Minibinder design against an Actinomycetes anti-sigma factor

The binder covered a patch of β-sheet on an anti-sigma factor from Actinomycetes, where exposed valines and an isoleucine lay among acidic side chains. The target sequence may be just one domain of the protein. All structures and binding outcomes here were computed, and none was tested by experiment.

Target: MLILLAACGGDDPGTTTTAPGEATQKYPDVIDVTVTEEPGGTYRFDVTISSPYDTPERYADAWRVITPDGEQLGIRELLHDHAAEQPFTRSLGGVEIPDGVSTVVVEGRDLVNGWGGATVEVEVSS

Starting binder (65 residues): ERYLFYYRFRTRRGNEITIILYPDGRLRIEVRRRDRPGQVLRYRYPVESINQMLYRVRQVLRILQ

The two are predicted to dock like this:
């Protein structure tokens, strides 16, 4: 259905919400994930991060793939800020997902504040 | 579990979006993209208002474009 967004567009006063991406944002947000099966049965993750607060001194410095129980399946280090490229996408291949795990969670890390922010849970059918 | 708001729709490109807002301010957005069959993305945001919910829904919809 059409809609809700067309009707609600342009005249929100914006006064009550802390906009994401302001200096008060402490953690990167994960905003998109694509999972692709690789030859041999591992997976490639393409993950899009929104960390518009990035500066050379404080930036999103990793994201990871975990099970719902918190087991880390893979981590992608981010070696510099992306102040000029927001949002941005980086990849990690070779991720093994254990048999019986159909859901994973992707979470970002901030250089100063650690793991946190909005996550994306990905359910993959087998 | 009880919700305050539930809405499911399809975009013109065939992506299915489900929006659920719970009384405690948890917002869940579920996305099934037509071009990624077999994968479901679930977003979870704490929101304090309907305006924050709409902001997050628009953010997700922009990703789908």
């Amino acid at each position: 259905m059409l809609i809700l967004l067309a009707a609600c567009g342009g005249d929100d006063p914006g006064t009550t919400t802390t906009a994401p991406g302001e200096a008060t944002q402490k953690y990167p947000d994960v905003i998109d994930v694509t999972v692709t099966e690789e030859p041999g049965g591992t997976y490639r993750f393409d993950v899009t991060i929104s960390s518009p607060y990035d500066t050379p001194e404080r930036y999103a410095d990793a994201w990871r793939v975990i099970t719902p129980d918190g087991e880390q399946l893979g981590i992608r280090e981010l070696l510099h800020d992306h102040a000029a490229e927001q949002p941005f996408t980086r990849s990690l291949g070779g991720v093994e997902i254990p048999d019986g795990v159909s859901t994973v969670v992707v979470e970002g890390r901030d250089l100063v504040n650690g793991w946190g922010g909005a996550t994306v849970e990905v359910e993959v059918s087998s | 579990e009880r919700y305050l708001f539930y809405y499911r729709f399809r975009t013109r490109r065939g992506n299915e979006i489900t929006i659920i807002l719970y009384p405690d301010g948890r917002l869940r957005i579920e996305v099934r993209r037509r071009d990624r069959p077999g994968q479901v993305l679930r977003y979870r945001y704490p929101v304090e208002s309907i305006n924050q919910m709409l902001y997050r829904v628009r953010q997700v919809l922009r990703i789908l474009q």

At the start, the binder's fourth strand paired with the target's backbone at E121, while its helix reached target D29, I31 and D32. Each variant was compared with the parent sequence, meaning the best design up to that point. Below, residues belong to the binder unless marked as the target's.

Variant 1. F9→Y increased predicted affinity. F9, in the first strand, had no consistent target contact, whereas the tyrosine rested against target M1 in a shifted pose. The added hydroxyl made no identified hydrogen bond, so the reason for the gain was uncertain. Y9 was carried forward.

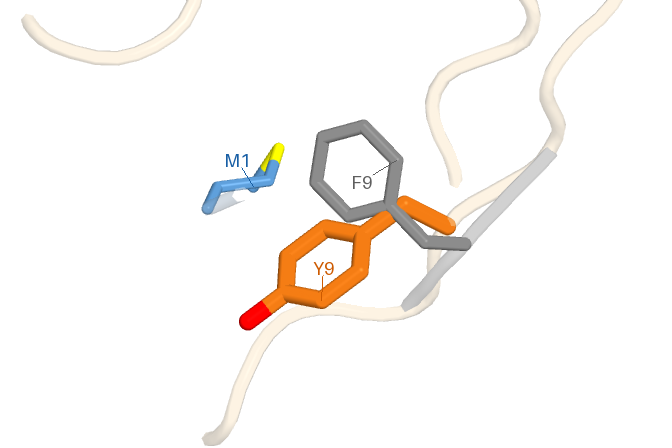
F9→Y beside target M1, with the old side chain in gray, the new one in orange and the target in blue. Dashes in these pictures mark polar contacts in a single prediction; only those that persist from model to model count as bonds in the text.

Variant 2. With Y7→F + R26→L + L41→D, predicted affinity decreased sharply, and the complex could not be modelled with confidence. Y7 had only grazed target L2 and R26 had no lasting contact, but L41, in the fourth strand, had covered target V120 and V122. A carboxylate on those valines was the likeliest problem, though it was not tested alone.

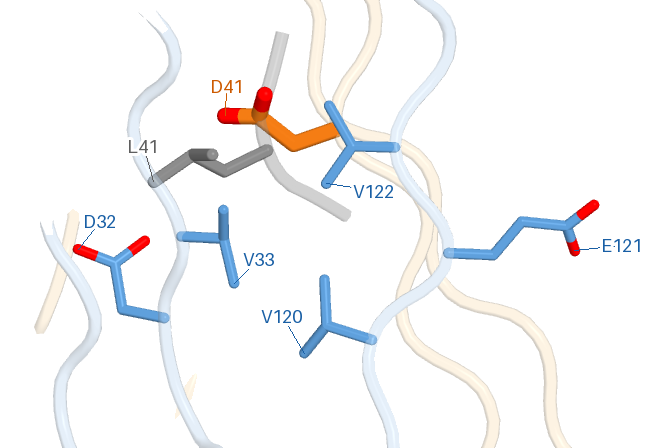
L41→D with target V120, E121 and V122.

Variant 3. R56→H caused a large decrease in predicted affinity. The helix arginine had formed a salt bridge with target D29. Histidine, shorter and mostly uncharged, held no consistent contact, and the binder adopted a different pose. This parent may have relied on the bridge for its placement.

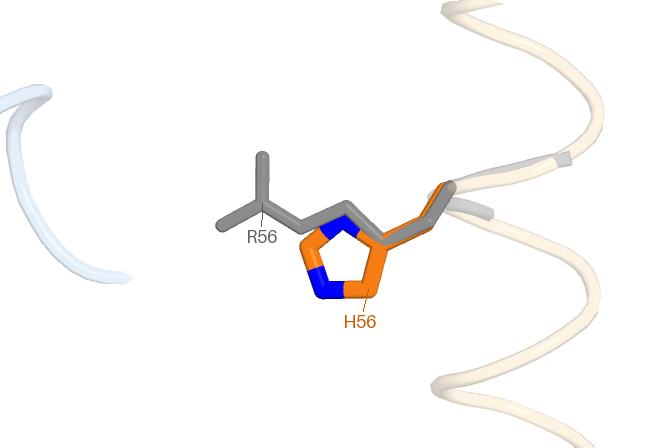
R56→H, with no target residue near enough to be drawn.

Variant 4. Predicted affinity increased with L41→V + Y45→A + R58→N. In the fourth strand, V41 kept target V120 but released target V122, and A45 still touched target A118; helix position 58 had no consistent contact either way. As the pose shifted, Y43 gained target V30 and A118, and R44 made a backbone hydrogen bond with target T119. Loop residues G38, Q39 and V40 gave up contacts. Smaller side chains may have let the strand settle closer, but no single mutation could be credited. All three were kept.

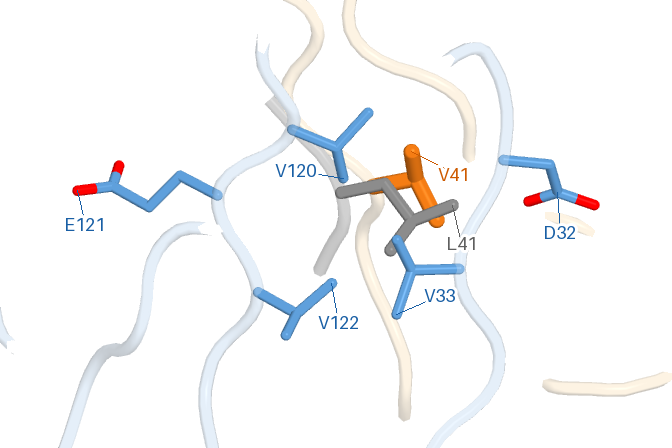
L41→V with target V120, E121 and V122.

Variant 5. Y55→L decreased predicted affinity steeply. From the helix, the tyrosine had lain against target E22 and Q25 and hydrogen-bonded to the latter. Leucine only brushed target T15, in a different pose. This polar patch probably suited a broad ring with a hydroxyl better than a purely aliphatic group.

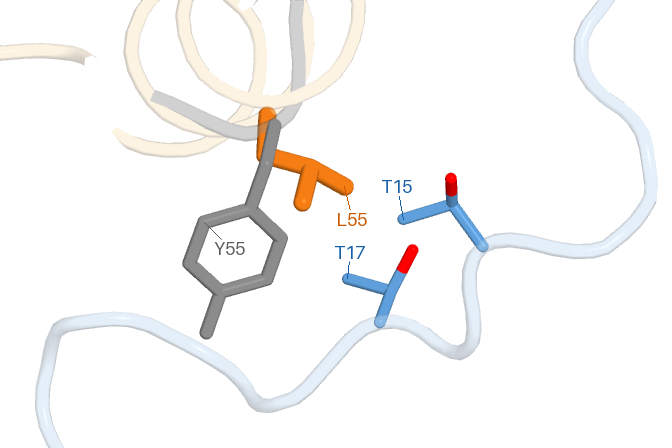
Y55→L with target T15 and T17.

Variant 6. For R33→Y, predicted affinity decreased. The loop arginine had scarcely reached target D32, while the tyrosine leaned on it and hydrogen-bonded to it. The pose shifted, and R42 gained a salt bridge with target E121. These added contacts did not explain the decrease.

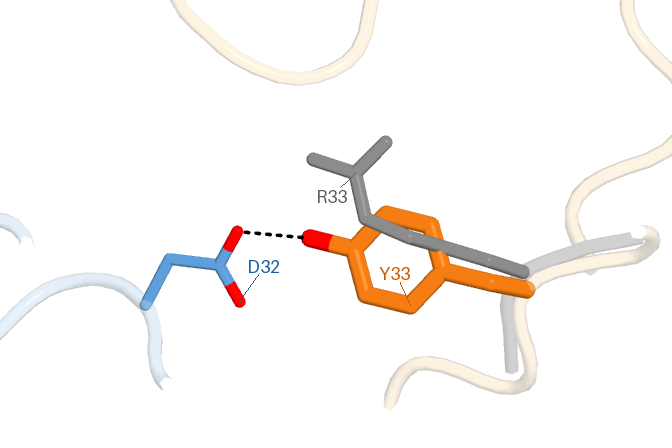
R33→Y next to target D32.

Variant 7. R33→K + Q39→V + R56→N brought a large decrease in predicted affinity and left no reliable pose. Lysine preserved the charge at 33, but valine could not make Q39's side-chain hydrogen bond to the backbone of target V35, nor asparagine R56's salt bridge with target D29. Either loss could have contributed.

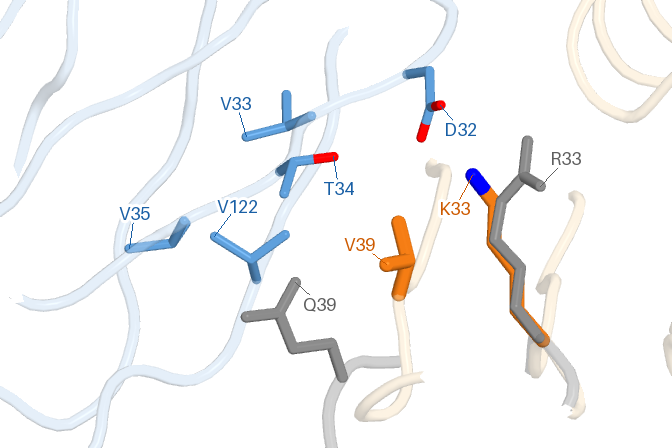
Q39→V and R33→K with target D32, T34 and V35.

Variant 8. Predicted affinity decreased greatly with R2→L + V41→I + A45→Y. Position 2 stayed away from the target, and I41 added target I31 to its contact with target V120, but the restored Y45 did not hold target A118. The pose shifted: R36 came off target T34, Y43 came off target V30, and Y55 lost its hydrogen bond to target Q25. Extra bulk on the strand was a plausible cause, though the mutations were not separated.

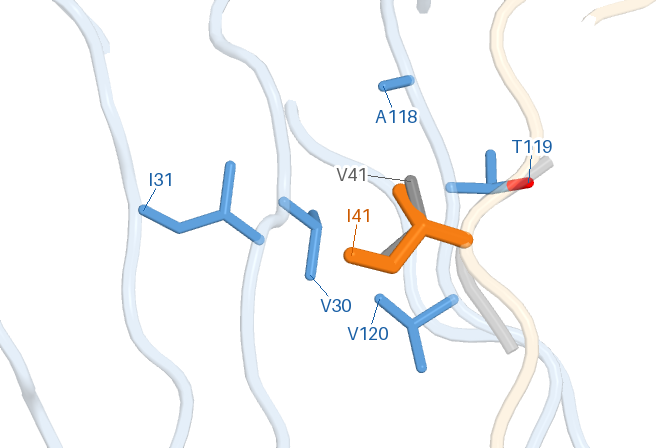
V41→I with target I31 and V120.

Variant 9. R42→E led to a large decrease in predicted affinity. This fourth-strand arginine had lain along target E121, paired with its backbone and formed a salt bridge with target E123. The glutamate's backbone bonded to target T119 instead, and Y55 lost target Q25. Repulsion from the target's glutamates probably pushed the strand out of register.

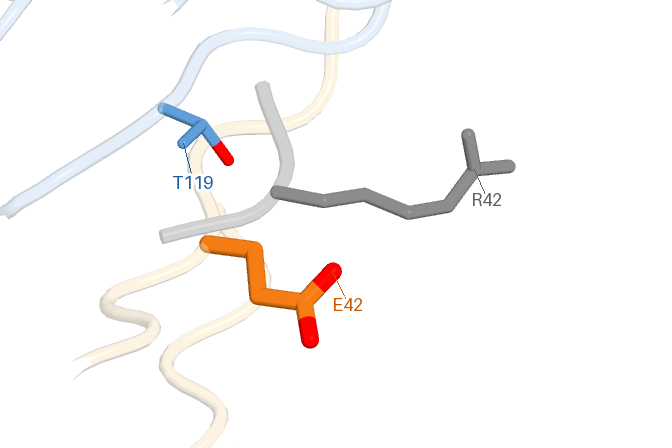
R42→E with target T119.

Variant 10. R56→H, now on the parent sequence from variant 4, increased predicted affinity. The salt bridge with target D29 gave way to light contact with target D29 and A118, and Y55 no longer rested against target Q25. These contacts did not explain the gain. The contrast with variant 3 suggested that the intervening mutations had made the bridge dispensable. H56 was carried forward.

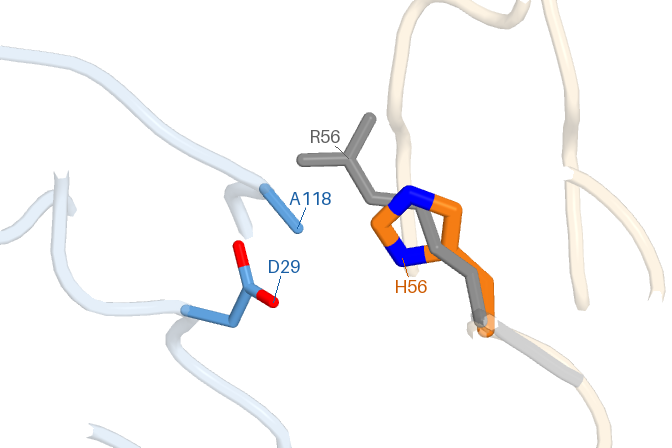
R56→H with target D29 and A118.

Variant 11. With L54→Y + Y55→G + I63→L, all in the helix, predicted affinity decreased sharply. The binder took a different pose, in which position 54 lost target L4 and L63 met target D29 and I31 instead of I31 and D32. Y55 had engaged target G21 and Q25, while glycine just grazed target A19. Removing that ring, and placing flexible glycine in a helix, probably contributed.

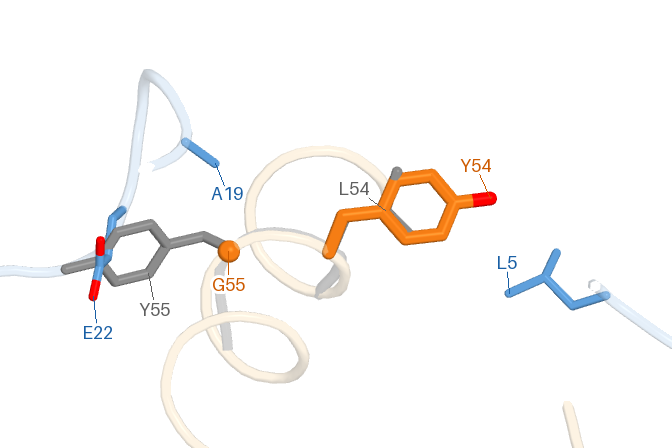
Y55→G and L54→Y with target L5, A19 and E22.

Variant 12. V40→I + V57→P + Q59→E decreased predicted affinity severely, with no dependable model of the complex. V40 had been marginal to the interface and V57 had no consistent contact, but Q59 had hydrogen-bonded to target D29 and S50 and lain against target I31. Proline could have broken the helix, and glutamate could have been repelled by target D29; the variant did not distinguish these.

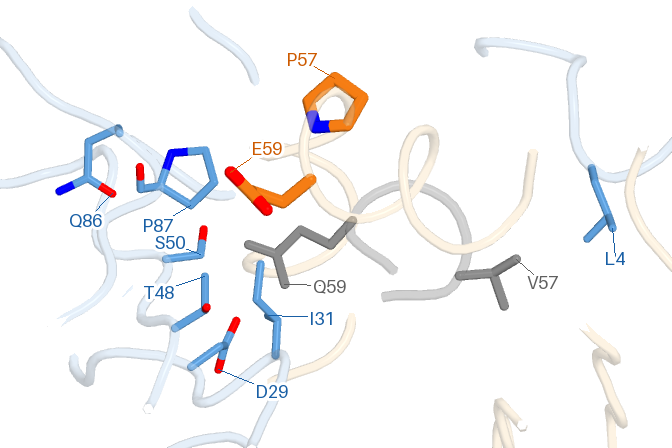
Q59→E and V57→P with target D29, I31 and S50.

Variant 13. V57→I left predicted affinity essentially unchanged. Neither side chain made lasting contact with the target, so this helix position seemed to tolerate an extra methyl group. The parent sequence was retained.

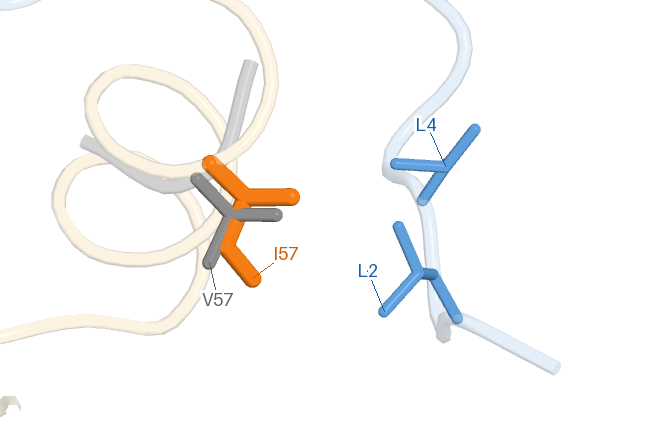
V57→I with target L2 and L4.

Variant 14. Predicted affinity decreased with A45→I. Both residues touched target A118, but the pose shifted. Y43 lost target V30 and A118 while gaining a hydrogen bond to the backbone of target I31, and R42 stopped lying along target E121. The branched side chain may have propped this end of the strand away from the target.

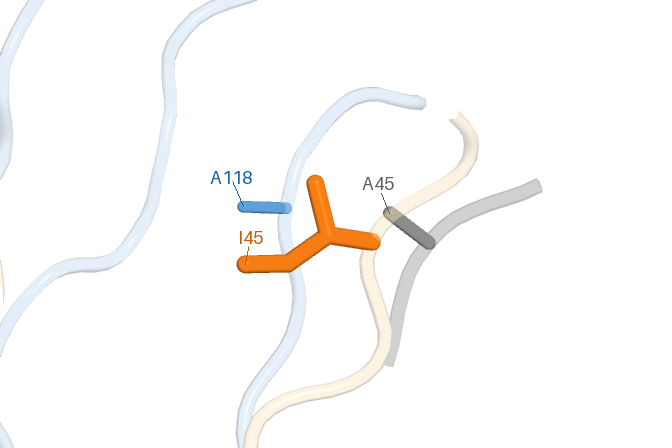
A45→I beside target A118.

Variant 15. V41→F decreased predicted affinity. The ring met target V120, as valine had, and found no new partner. In the shifted pose, R42 lost its close fit against target E121 and Y55 its hydrogen bond to target Q25. The added volume apparently disturbed contacts elsewhere.

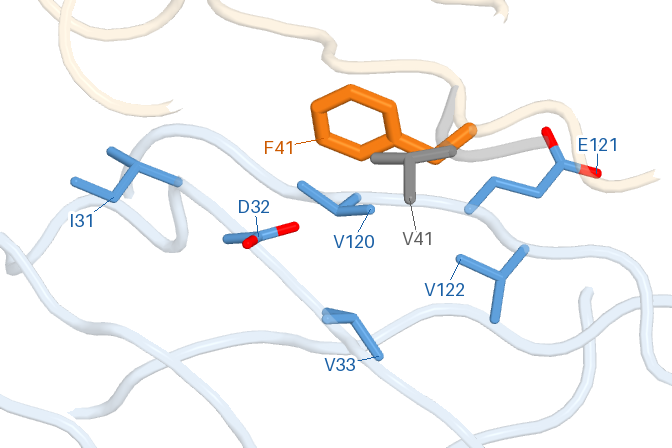
V41→F with target I31, V120 and V122.

Variant 16. After Y9→I, predicted affinity stayed about the same. Y9 no longer had a consistent target contact in this parent, and isoleucine made none, so its earlier advantage seemed to have faded. Y9 was retained.

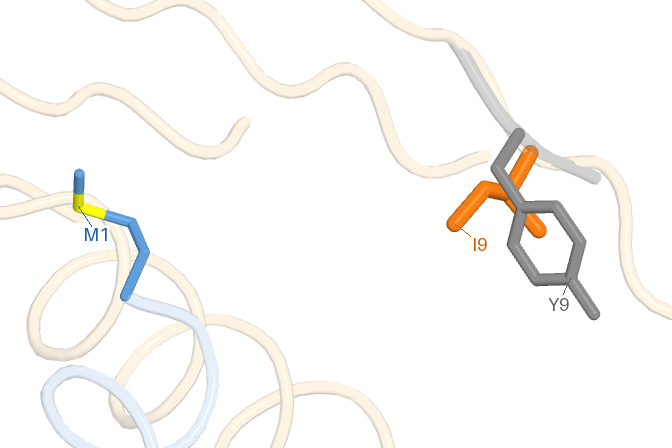
Y9→I with target M1.

Variant 17. H56→F produced a large decrease in predicted affinity. Where histidine had made only light contact, phenylalanine pressed against target D29, I31 and A118. The pose shifted, and although the loop found new contacts, R36 lost its salt bridge with target D32 and its hydrogen bond to target T34. R42 also loosened from target E121. A nonpolar ring against an aspartate may have been costly.

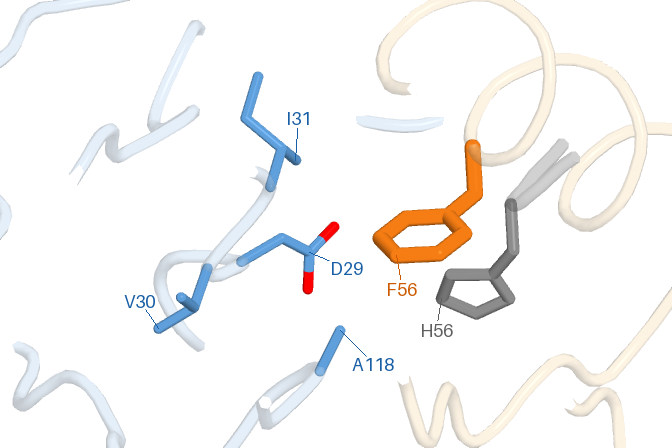
H56→F with target D29, I31 and A118.

Variant 18. With R36→P, predicted affinity decreased. The loop arginine had formed a salt bridge with target D32 and both touched and hydrogen-bonded to target T34, which proline only skimmed. R33, Q39 and V40 gained contacts in a shifted pose, but these apparently did not make up for the arginine and for Y55's lost hydrogen bond to target Q25.

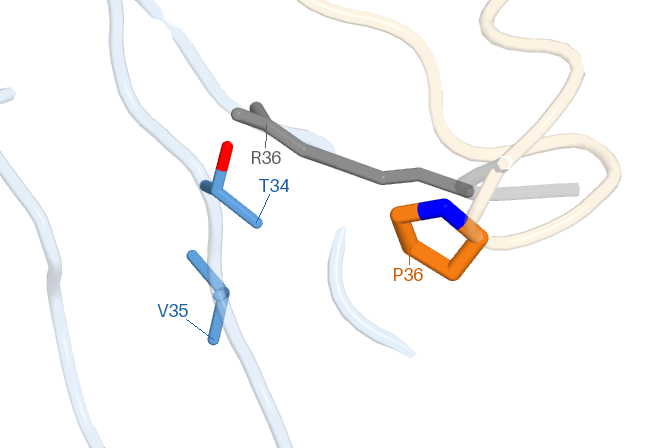
R36→P with target T34 and V35.

Variant 19. Y9→F + Y43→R + H56→Y decreased predicted affinity greatly. Position 9 remained out of contact, and Y56 lay against target A118. Y43 had covered target V30, I31, A118 and V120; arginine kept target I31 and V120 and hydrogen-bonded to the backbone of target V30, but lost target A118. A charge on this hydrophobic patch and a larger ring at 56 were both plausible causes.

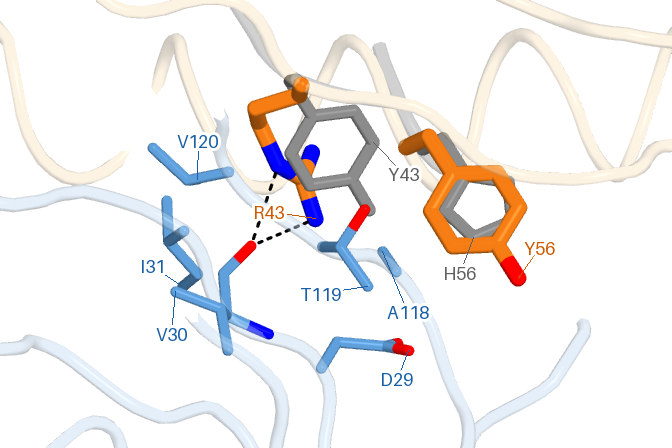
Y43→R and H56→Y with target D29, V30, I31, A118 and V120.

The best design overall was variant 10, carrying F9→Y + L41→V + Y45→A + R56→H + R58→N. Its interface was modelled with confidence, and its predicted affinity was far above that of the starting binder.

Final binder: ERYLFYYRYRTRRGNEITIILYPDGRLRIEVRRRDRPGQVVRYRAPVESINQMLYHVNQVLRILQ

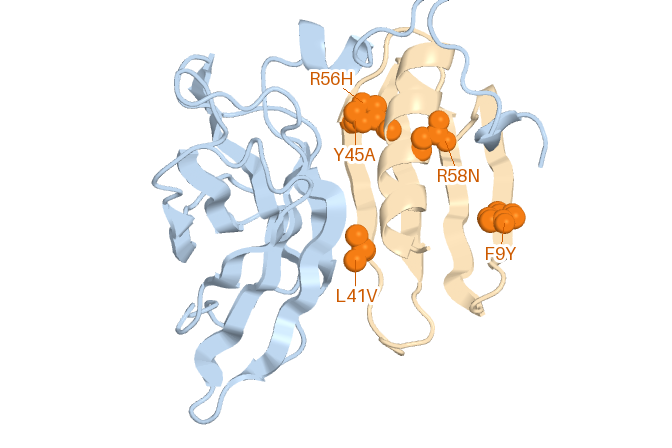
The final complex, with the target in pale blue, the binder in pale orange and the side chains that differ from the start as orange spheres.

Against this target, the predictions favored a strand paired with the backbone of target T119 and E121, with compact V41 and A45 flanking an aromatic Y43 over target V30, I31, A118 and V120. They also favored positive charge toward the acidic residues: R42 for target E123 and R36 for target D32. R44 bridged to target E121 but was never varied. On the helix, the preferred residues were tyrosine at 55, reaching target Q25, and histidine at 56, the latter only once variant 4's mutations were present. Q59 and I63 flanked target I31, although neither was changed alone.

The predictions disfavored an acid at 42, phenylalanine at 41 or 56, isoleucine at 45, tyrosine at 33, and loss of R36 or Y55. Charges at 41, 43 or 59 and proline or glycine in the helix were also suspect, on the weaker evidence of combined mutations. Additional contacts often came with lower predicted affinity, and the favored side chains were generally those that left the strand and helix seated together.